# Mutations in a minibinder against 4-hydroxy-tetrahydrodipicolinate reductase

The surface covered by this 75-residue minibinder comprised an exposed β-strand and several neighboring helices of its target, 4-hydroxy-tetrahydrodipicolinate reductase from a Bacteroidales bacterium. All structures and effects described here came from computation, and none was measured in an experiment.

Target sequence: MIKLAIIGYGKMGKEIENCAKDLDFSIACIIDKDNNLRNDIIRYKPNVAIEFTNADAVVNNIKTCVDMNLPVVSGTTGWDKNIDEVKNYTIRNNGNVLWGSNFNIGVNLWFDFLNELACIMKNYDLYKVELEEIHHIHKLDKPSGTAIQAANILMKQYLIFKNWSLDHTEDTLHINSIRQGEEVGTHRVIFKSPYDQISFEHKSFSRKALAVGALAGAKWIIDNAGFFIFHDVYQSVFEKFNKA

Starting binder sequence: NDSRDRFEAELVLESETEEVDPDGSRRYRPVYNLRITLKALGATIIVEITGDALLDPDGNLVELTLRFATDVEIR

Each variant was made from, and compared with, the best design up to that point, called the template. All mutations were in the binder.

## The paired strands

The first variant combined V62L and F68M in the binder's fourth strand. Val62 had made a backbone hydrogen bond to target Gln197, while Phe68 had bonded to the backbone of target Glu201 and Lys203 and rested against Leu109, Trp110, Phe113, Phe200 and His202. The variant was predicted to bind about as tightly as the template and was not kept. The backbone bonds persisted, and Met68 still reached Trp110, Phe113 and Phe200, suggesting that a flexible hydrophobic side chain could cover much of this patch.

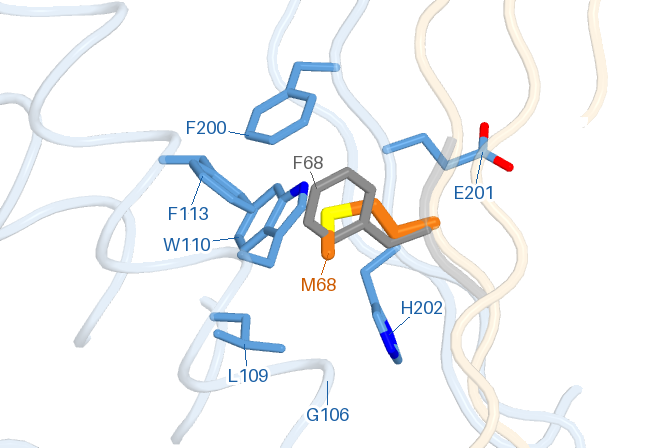
F68M beside target Leu109, Trp110, Phe113 and Phe200, with the old side chain in gray, the new one in orange and target residues in blue. The close-ups each come from a single predicted structure, whose polar contacts are dashed; the text follows the consensus of the predictions, so the two can differ.

V72M replaced a valine that lay against Lys208, Ala209 and Val212 of a target helix. For this binder, the mutation was predicted to hinder binding severely. No reliable complex could be modelled, possibly because the longer methionine had too little room against the helix.

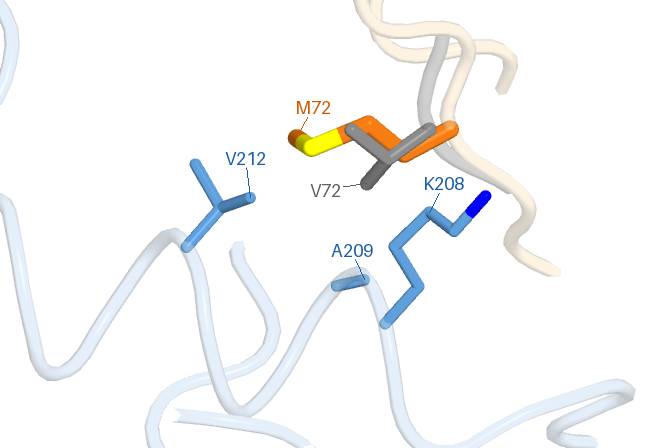
V72M with target Lys208, Ala209 and Val212.

L66I changed a leucine that touched target Phe200 and made backbone hydrogen bonds to Ser199 and Glu201. The modelled interaction benefited, and the variant became the template. Ile66 kept the same partners, while binder Leu38 and Lys39 lost touch with target Asn242 and Ala244, respectively. The contacts did not explain the gain, although β-branched residues such as isoleucine generally suit strands.

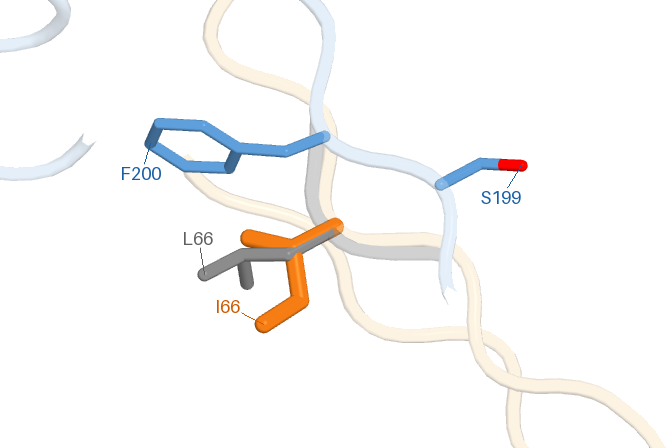
L66I with target Ser199 and Phe200.

The next variant carried L61N, R67N and R75K. Arg67 had formed a salt bridge with target Glu201, whereas Leu61 had only grazed target Tyr195 and Asp196, and Arg75 target Asp22. Set against the template, its predicted binding was far inferior, with no credible bound arrangement. Losing the salt bridge or placing asparagine, a poor strand former, at position 67 may have contributed, but the mutations were not tested separately.

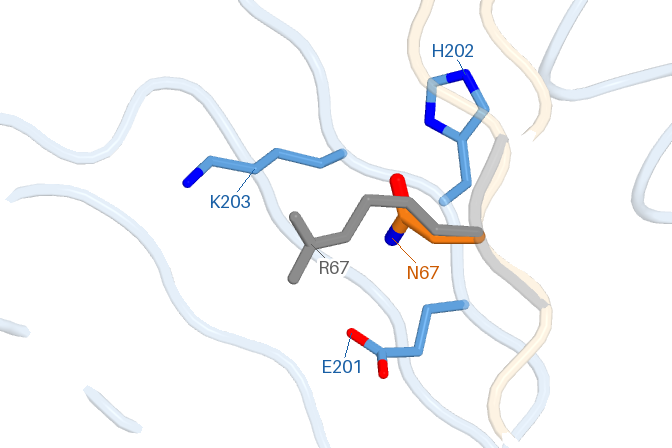
R67N with target Glu201, His202 and Lys203.

## The binder's central loop and fourth strand

L41E was paired with V72A. Leu41, in a binder loop, had nestled among target Leu23, Ala216, Lys219 and Phe241, and Val72 had met the helix bearing Val212. The variant was expected to bind much less tightly than the template, and its position on the target was uncertain. A carboxylate in the largely nonpolar site of Leu41 was a plausible cause, though the smaller residue at 72 could not be excluded.

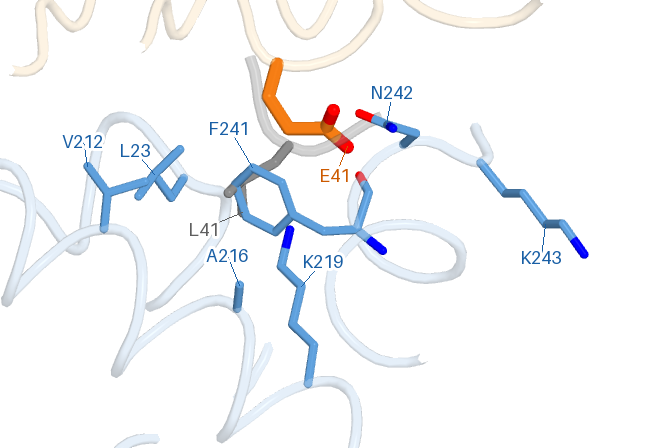
L41E with target Leu23, Ala216, Lys219 and Phe241.

A40Y, L41Y and L64K were introduced together. Ala40 had touched target Phe241 and bonded to its backbone, next to the site filled by Leu41. Leu64 had contacted target Ile198 and paired with the backbone of Gln197 and Ser199. The combination was predicted to hinder binding greatly and gave no dependable complex. Adjacent tyrosines may have crowded the loop, or lysine may have been a poor neighbor for Ile198.

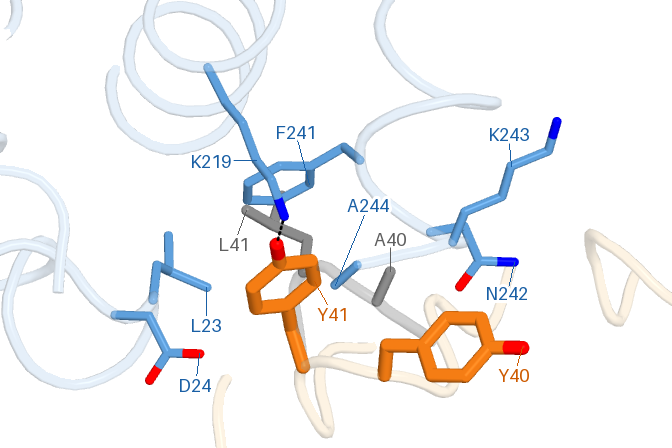
L41Y and A40Y with target Leu23, Lys219 and Phe241.

Another variant combined L38V, E63H and I66R. Leu38 had leaned on target Phe238 and Phe241, Glu63 had scarcely reached Gln197, and Ile66 had lain against Phe200. The computed interaction suffered heavily, and the binder could not be placed reliably. Shortening residue 38 and putting a charge beside Phe200 could each have disrupted hydrophobic packing.

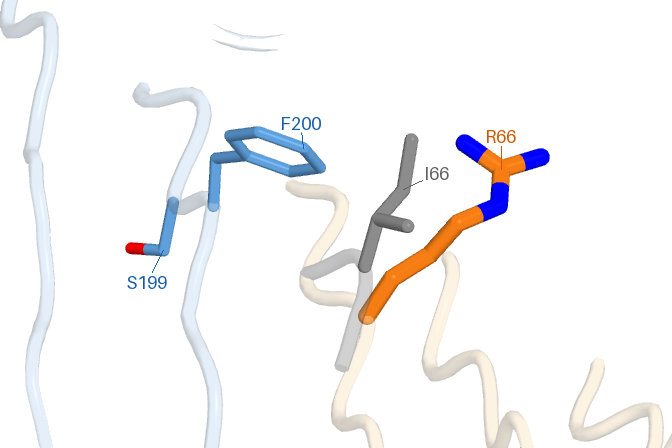
I66R, overlaid on the template's pose, with target Ser199 and Phe200.

## The target's C-terminal helix and the paired strands

F7M, Y28F and P30V altered residues with little direct involvement: Phe7 had only brushed target Phe238, and Tyr28 and Pro30 had no persistent target contact. The variant's predicted binding was superior, and it became the template. Met7 lay along target Gln235, Phe238 and Glu239, while target Asn242 gained a hydrogen bond involving backbone with binder Thr37 and regained contact with Leu38. Methionine may have fitted the helix better, but Phe28 and Val30, still off the interface, could have helped through the binder's fold.

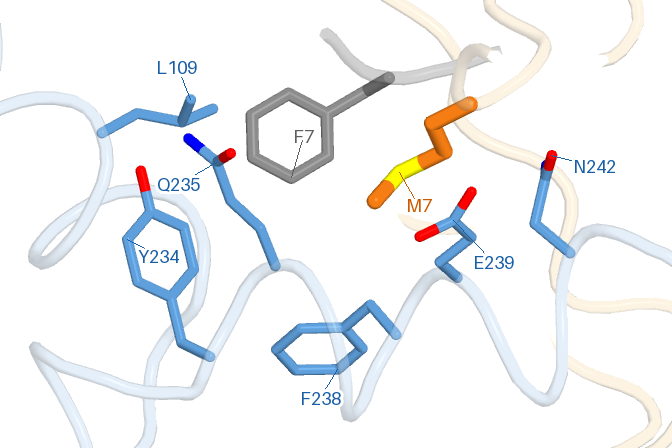
F7M with target Gln235, Phe238, Glu239 and Asn242.

L38M and I66M replaced the leucine touching target Phe238, Phe241 and Asn242 and the isoleucine beside Phe200. This variant was predicted to bind less tightly than the template. Met66 kept its partners, but Met38 retained only Phe241. Binder Glu8 and Thr37 also lost their hydrogen bonds to Asn242, and Met7 lost Glu239, so looser seating against this helix was a likely contributor.

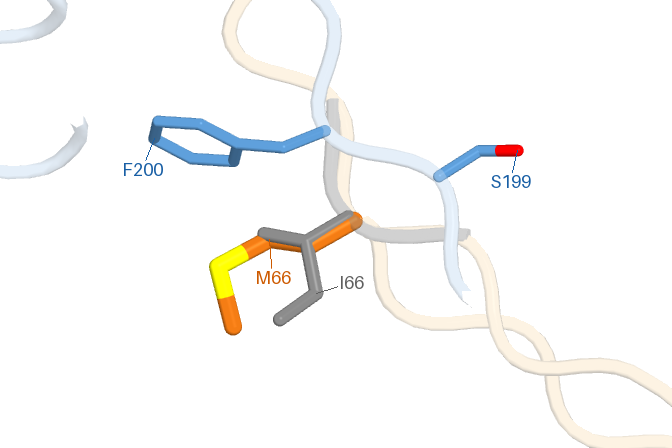
I66M with target Ser199 and Phe200.

M7I, V62F and I66V followed. Met7 had spanned target Gln235, Phe238 and Glu239, while Val62 and Ile66 took part in the strand pairing, with Ile66 also touching Phe200. In the model, these mutations hindered binding. Ile7 exchanged Phe238 for Asn242, and positions 62 and 66 kept their partners. Losing the aromatic contact or shortening residue 66 might have been responsible.

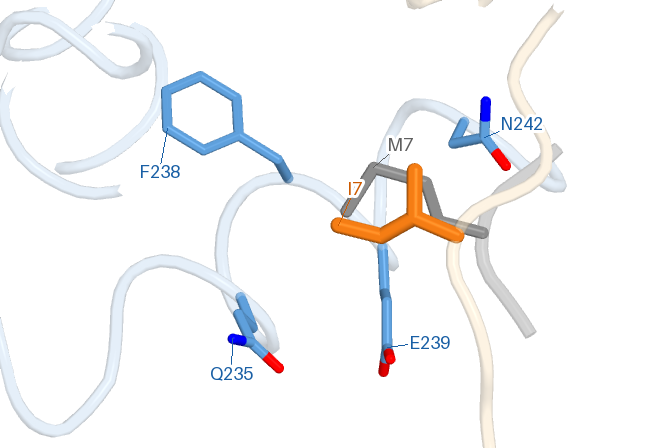
M7I with target Gln235, Phe238, Glu239 and Asn242.

A40K and E63S changed the alanine against target Phe241 and the glutamate at the margin of Gln197. The predicted interaction was essentially unaffected, and the template was retained. Lys40 kept the Phe241 contacts, touched Ala244 and hydrogen-bonded to the backbone of Lys243, while Ser63 remained marginal. Such additions near the target's chain end may have been too exposed to contribute much.

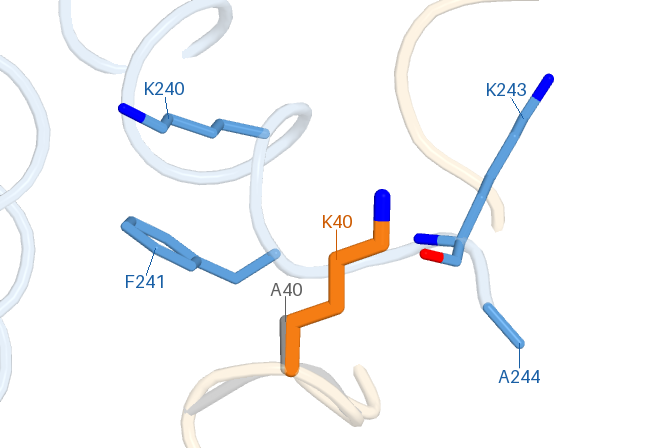
A40K with target Phe241, Lys243 and Ala244.

## The far end of the fourth strand

V72E placed an acidic residue where valine had touched target Lys208, Ala209 and Val212. Compared with the template, computed binding was far inferior. Despite the nearby lysine, Glu72 made no lasting target contact. Binder Ile36, Thr70 and Asp71 gained contacts, but Met7 lost Gln235 and Glu239, and Glu8 lost its bond to Asn242. The binder appeared to have shifted, perhaps because the site accommodated a longer, charged side chain poorly.

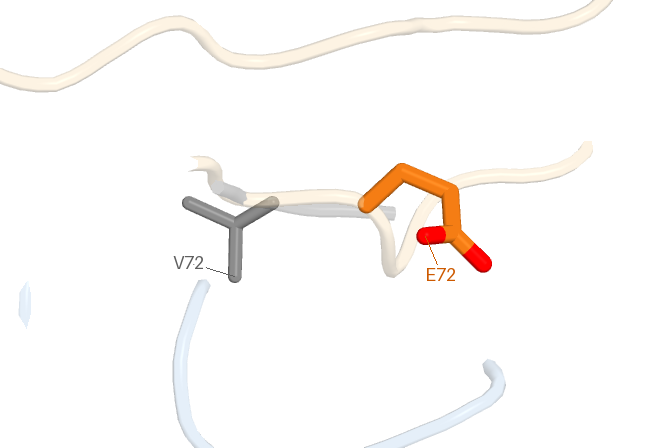
V72E, with the template binder overlaid on the variant's pose.

D71F was combined with V72A. Asp71 had lacked a stable target contact, and Val72 occupied the site just described. The variant was predicted to bind more tightly and became the template. Phe71 settled against target Phe205, Ala72 kept Lys208 and Ala209, and binder Ile45 took over the contact with Val212. The new aromatic pairing was a plausible source of the gain, although neither mutation was isolated. Alanine's acceptability here also pointed to L41E as the main liability in the earlier L41E/V72A variant.

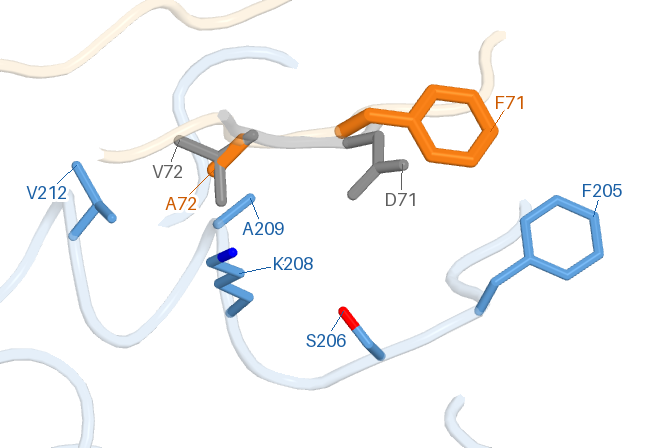
V72A and D71F with target Phe205, Lys208, Ala209 and Val212.

## The two aromatic patches and their margins

L38N, R67A and A69V came next. Leu38 had contacted target Phe238, Phe241 and Asn242, Arg67 by then touched Glu201 without a salt bridge, and Ala69 touched Phe205. Together the mutations were predicted to hinder binding severely. Ala67 and Val69 kept their partners, but Asn38 retained only Phe238. Binder Lys39 lost its backbone bond to Phe241, and Met7 and Glu8 lost hold of Asn242. A polar amide probably served the two phenylalanines less well than leucine.

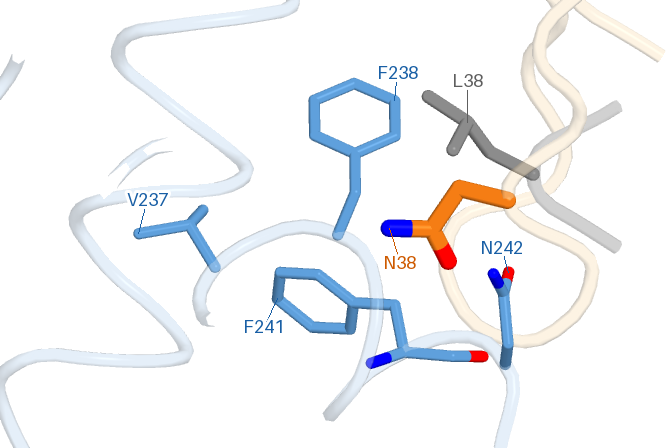
L38N with target Phe238, Phe241 and Asn242.

R4D and M7F changed an arginine that skimmed target Gln235 and the methionine now against Phe238, Glu239 and Asn242. The modelled interaction was about the same, so neither was kept. Asp4 only grazed Glu239, while Phe7 touched target Ile105, Leu109, Tyr234, Gln235, Phe238 and Glu239. Broader contact thus brought no net gain, and the restored phenylalanine's performance cast doubt on methionine as the sole source of the earlier improvement.

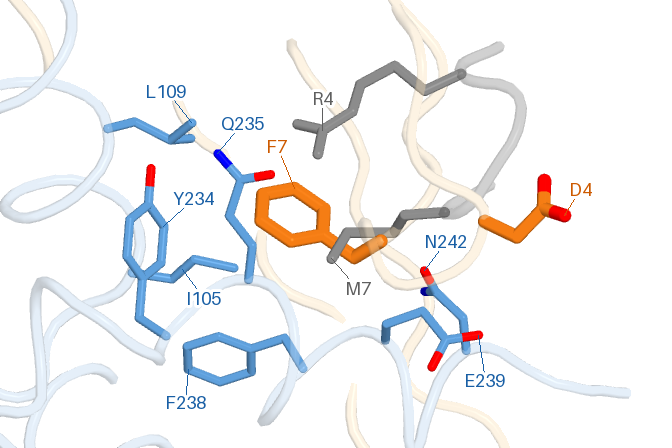
M7F and R4D with target Ile105, Leu109, Tyr234, Phe238 and Glu239.

A40L, I66L and F68Q replaced residues lying against target Phe241, Phe200 and the patch around Trp110, respectively. The variant's predicted binding was far inferior to the template's, and no trustworthy complex emerged. Leu66 had been workable in the starting design and position 40 had accepted lysine, which made polar Gln68 in a hydrophobic patch the likeliest cause.

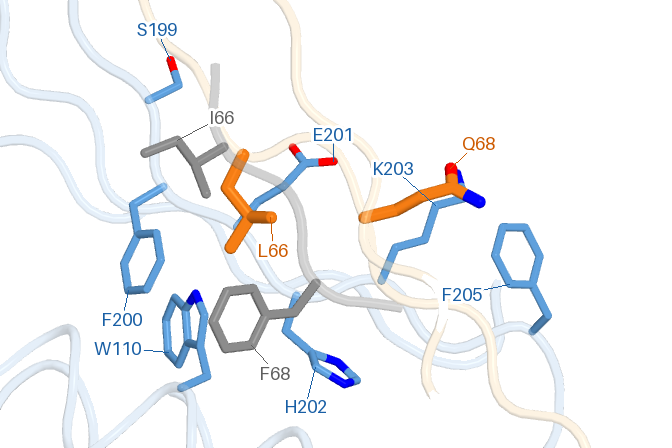
F68Q and I66L, overlaid on the template's pose, with target Trp110, Phe200 and His202.

R6Q removed an arginine that formed a salt bridge with target Glu239. The variant was expected to bind about as tightly as the template and was not adopted. Gln6 hardly reached Glu239, and binder Met7 traded target Asn242 for Ile105. The salt bridge apparently added little, as is common for charge pairs exposed to water.

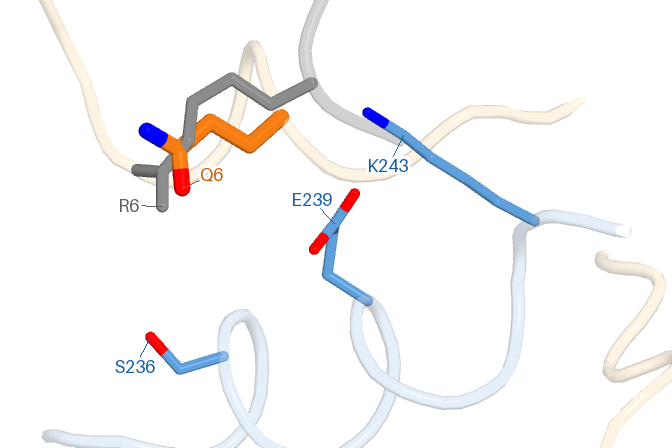
R6Q with target Ser236, Glu239 and Lys243.

## The interface as a whole

The best design carried F7M, Y28F, P30V, L66I, D71F and V72A. Its interface was modelled with confidence, and it was predicted to bind far better than the starting design.

Final binder sequence: NDSRDRMEAELVLESETEEVDPDGSRRFRVVYNLRITLKALGATIIVEITGDALLDPDGNLVELTIRFATFAEIR

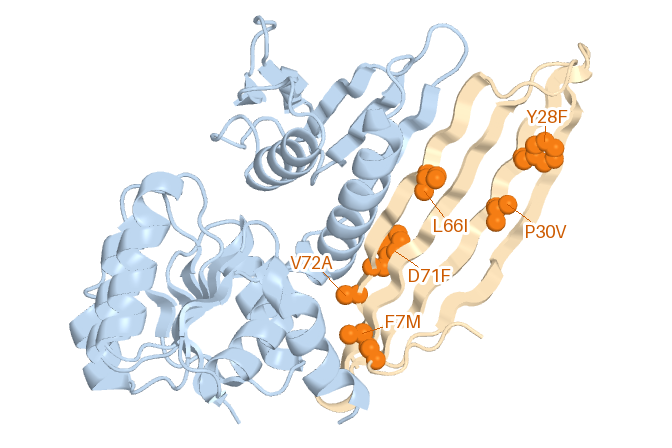
The final complex, with the target in pale blue, the binder in pale orange and side chains that differ from the start as orange spheres.

The predictions favored a binder strand paired, backbone to backbone, with the target strand from Gln197 to Lys203, carrying hydrophobic side chains at positions 64, 66 and 68. Isoleucine was preferred to leucine at 66, beside target Phe200, and phenylalanine or methionine suited 68, against Trp110 and Phe113. Further along, they favored Phe71 on target Phe205 together with a small nonpolar residue at 72. Binder Thr70 and Ile74 also made extensive contacts but were never varied.

At the target's C-terminal helix, the favored designs kept leucine at binder positions 38 and 41 around Phe241, methionine or phenylalanine at 7 against Phe238, and hydrogen bonds to Phe241 and Asn242. Charge changes at peripheral positions 4, 6, 40 and 63 were tolerated. The predictions argued against methionine or glutamate at 72 and, on the less direct evidence of combined mutations, against polar or charged side chains at 38, 41, 64, 66 and 68.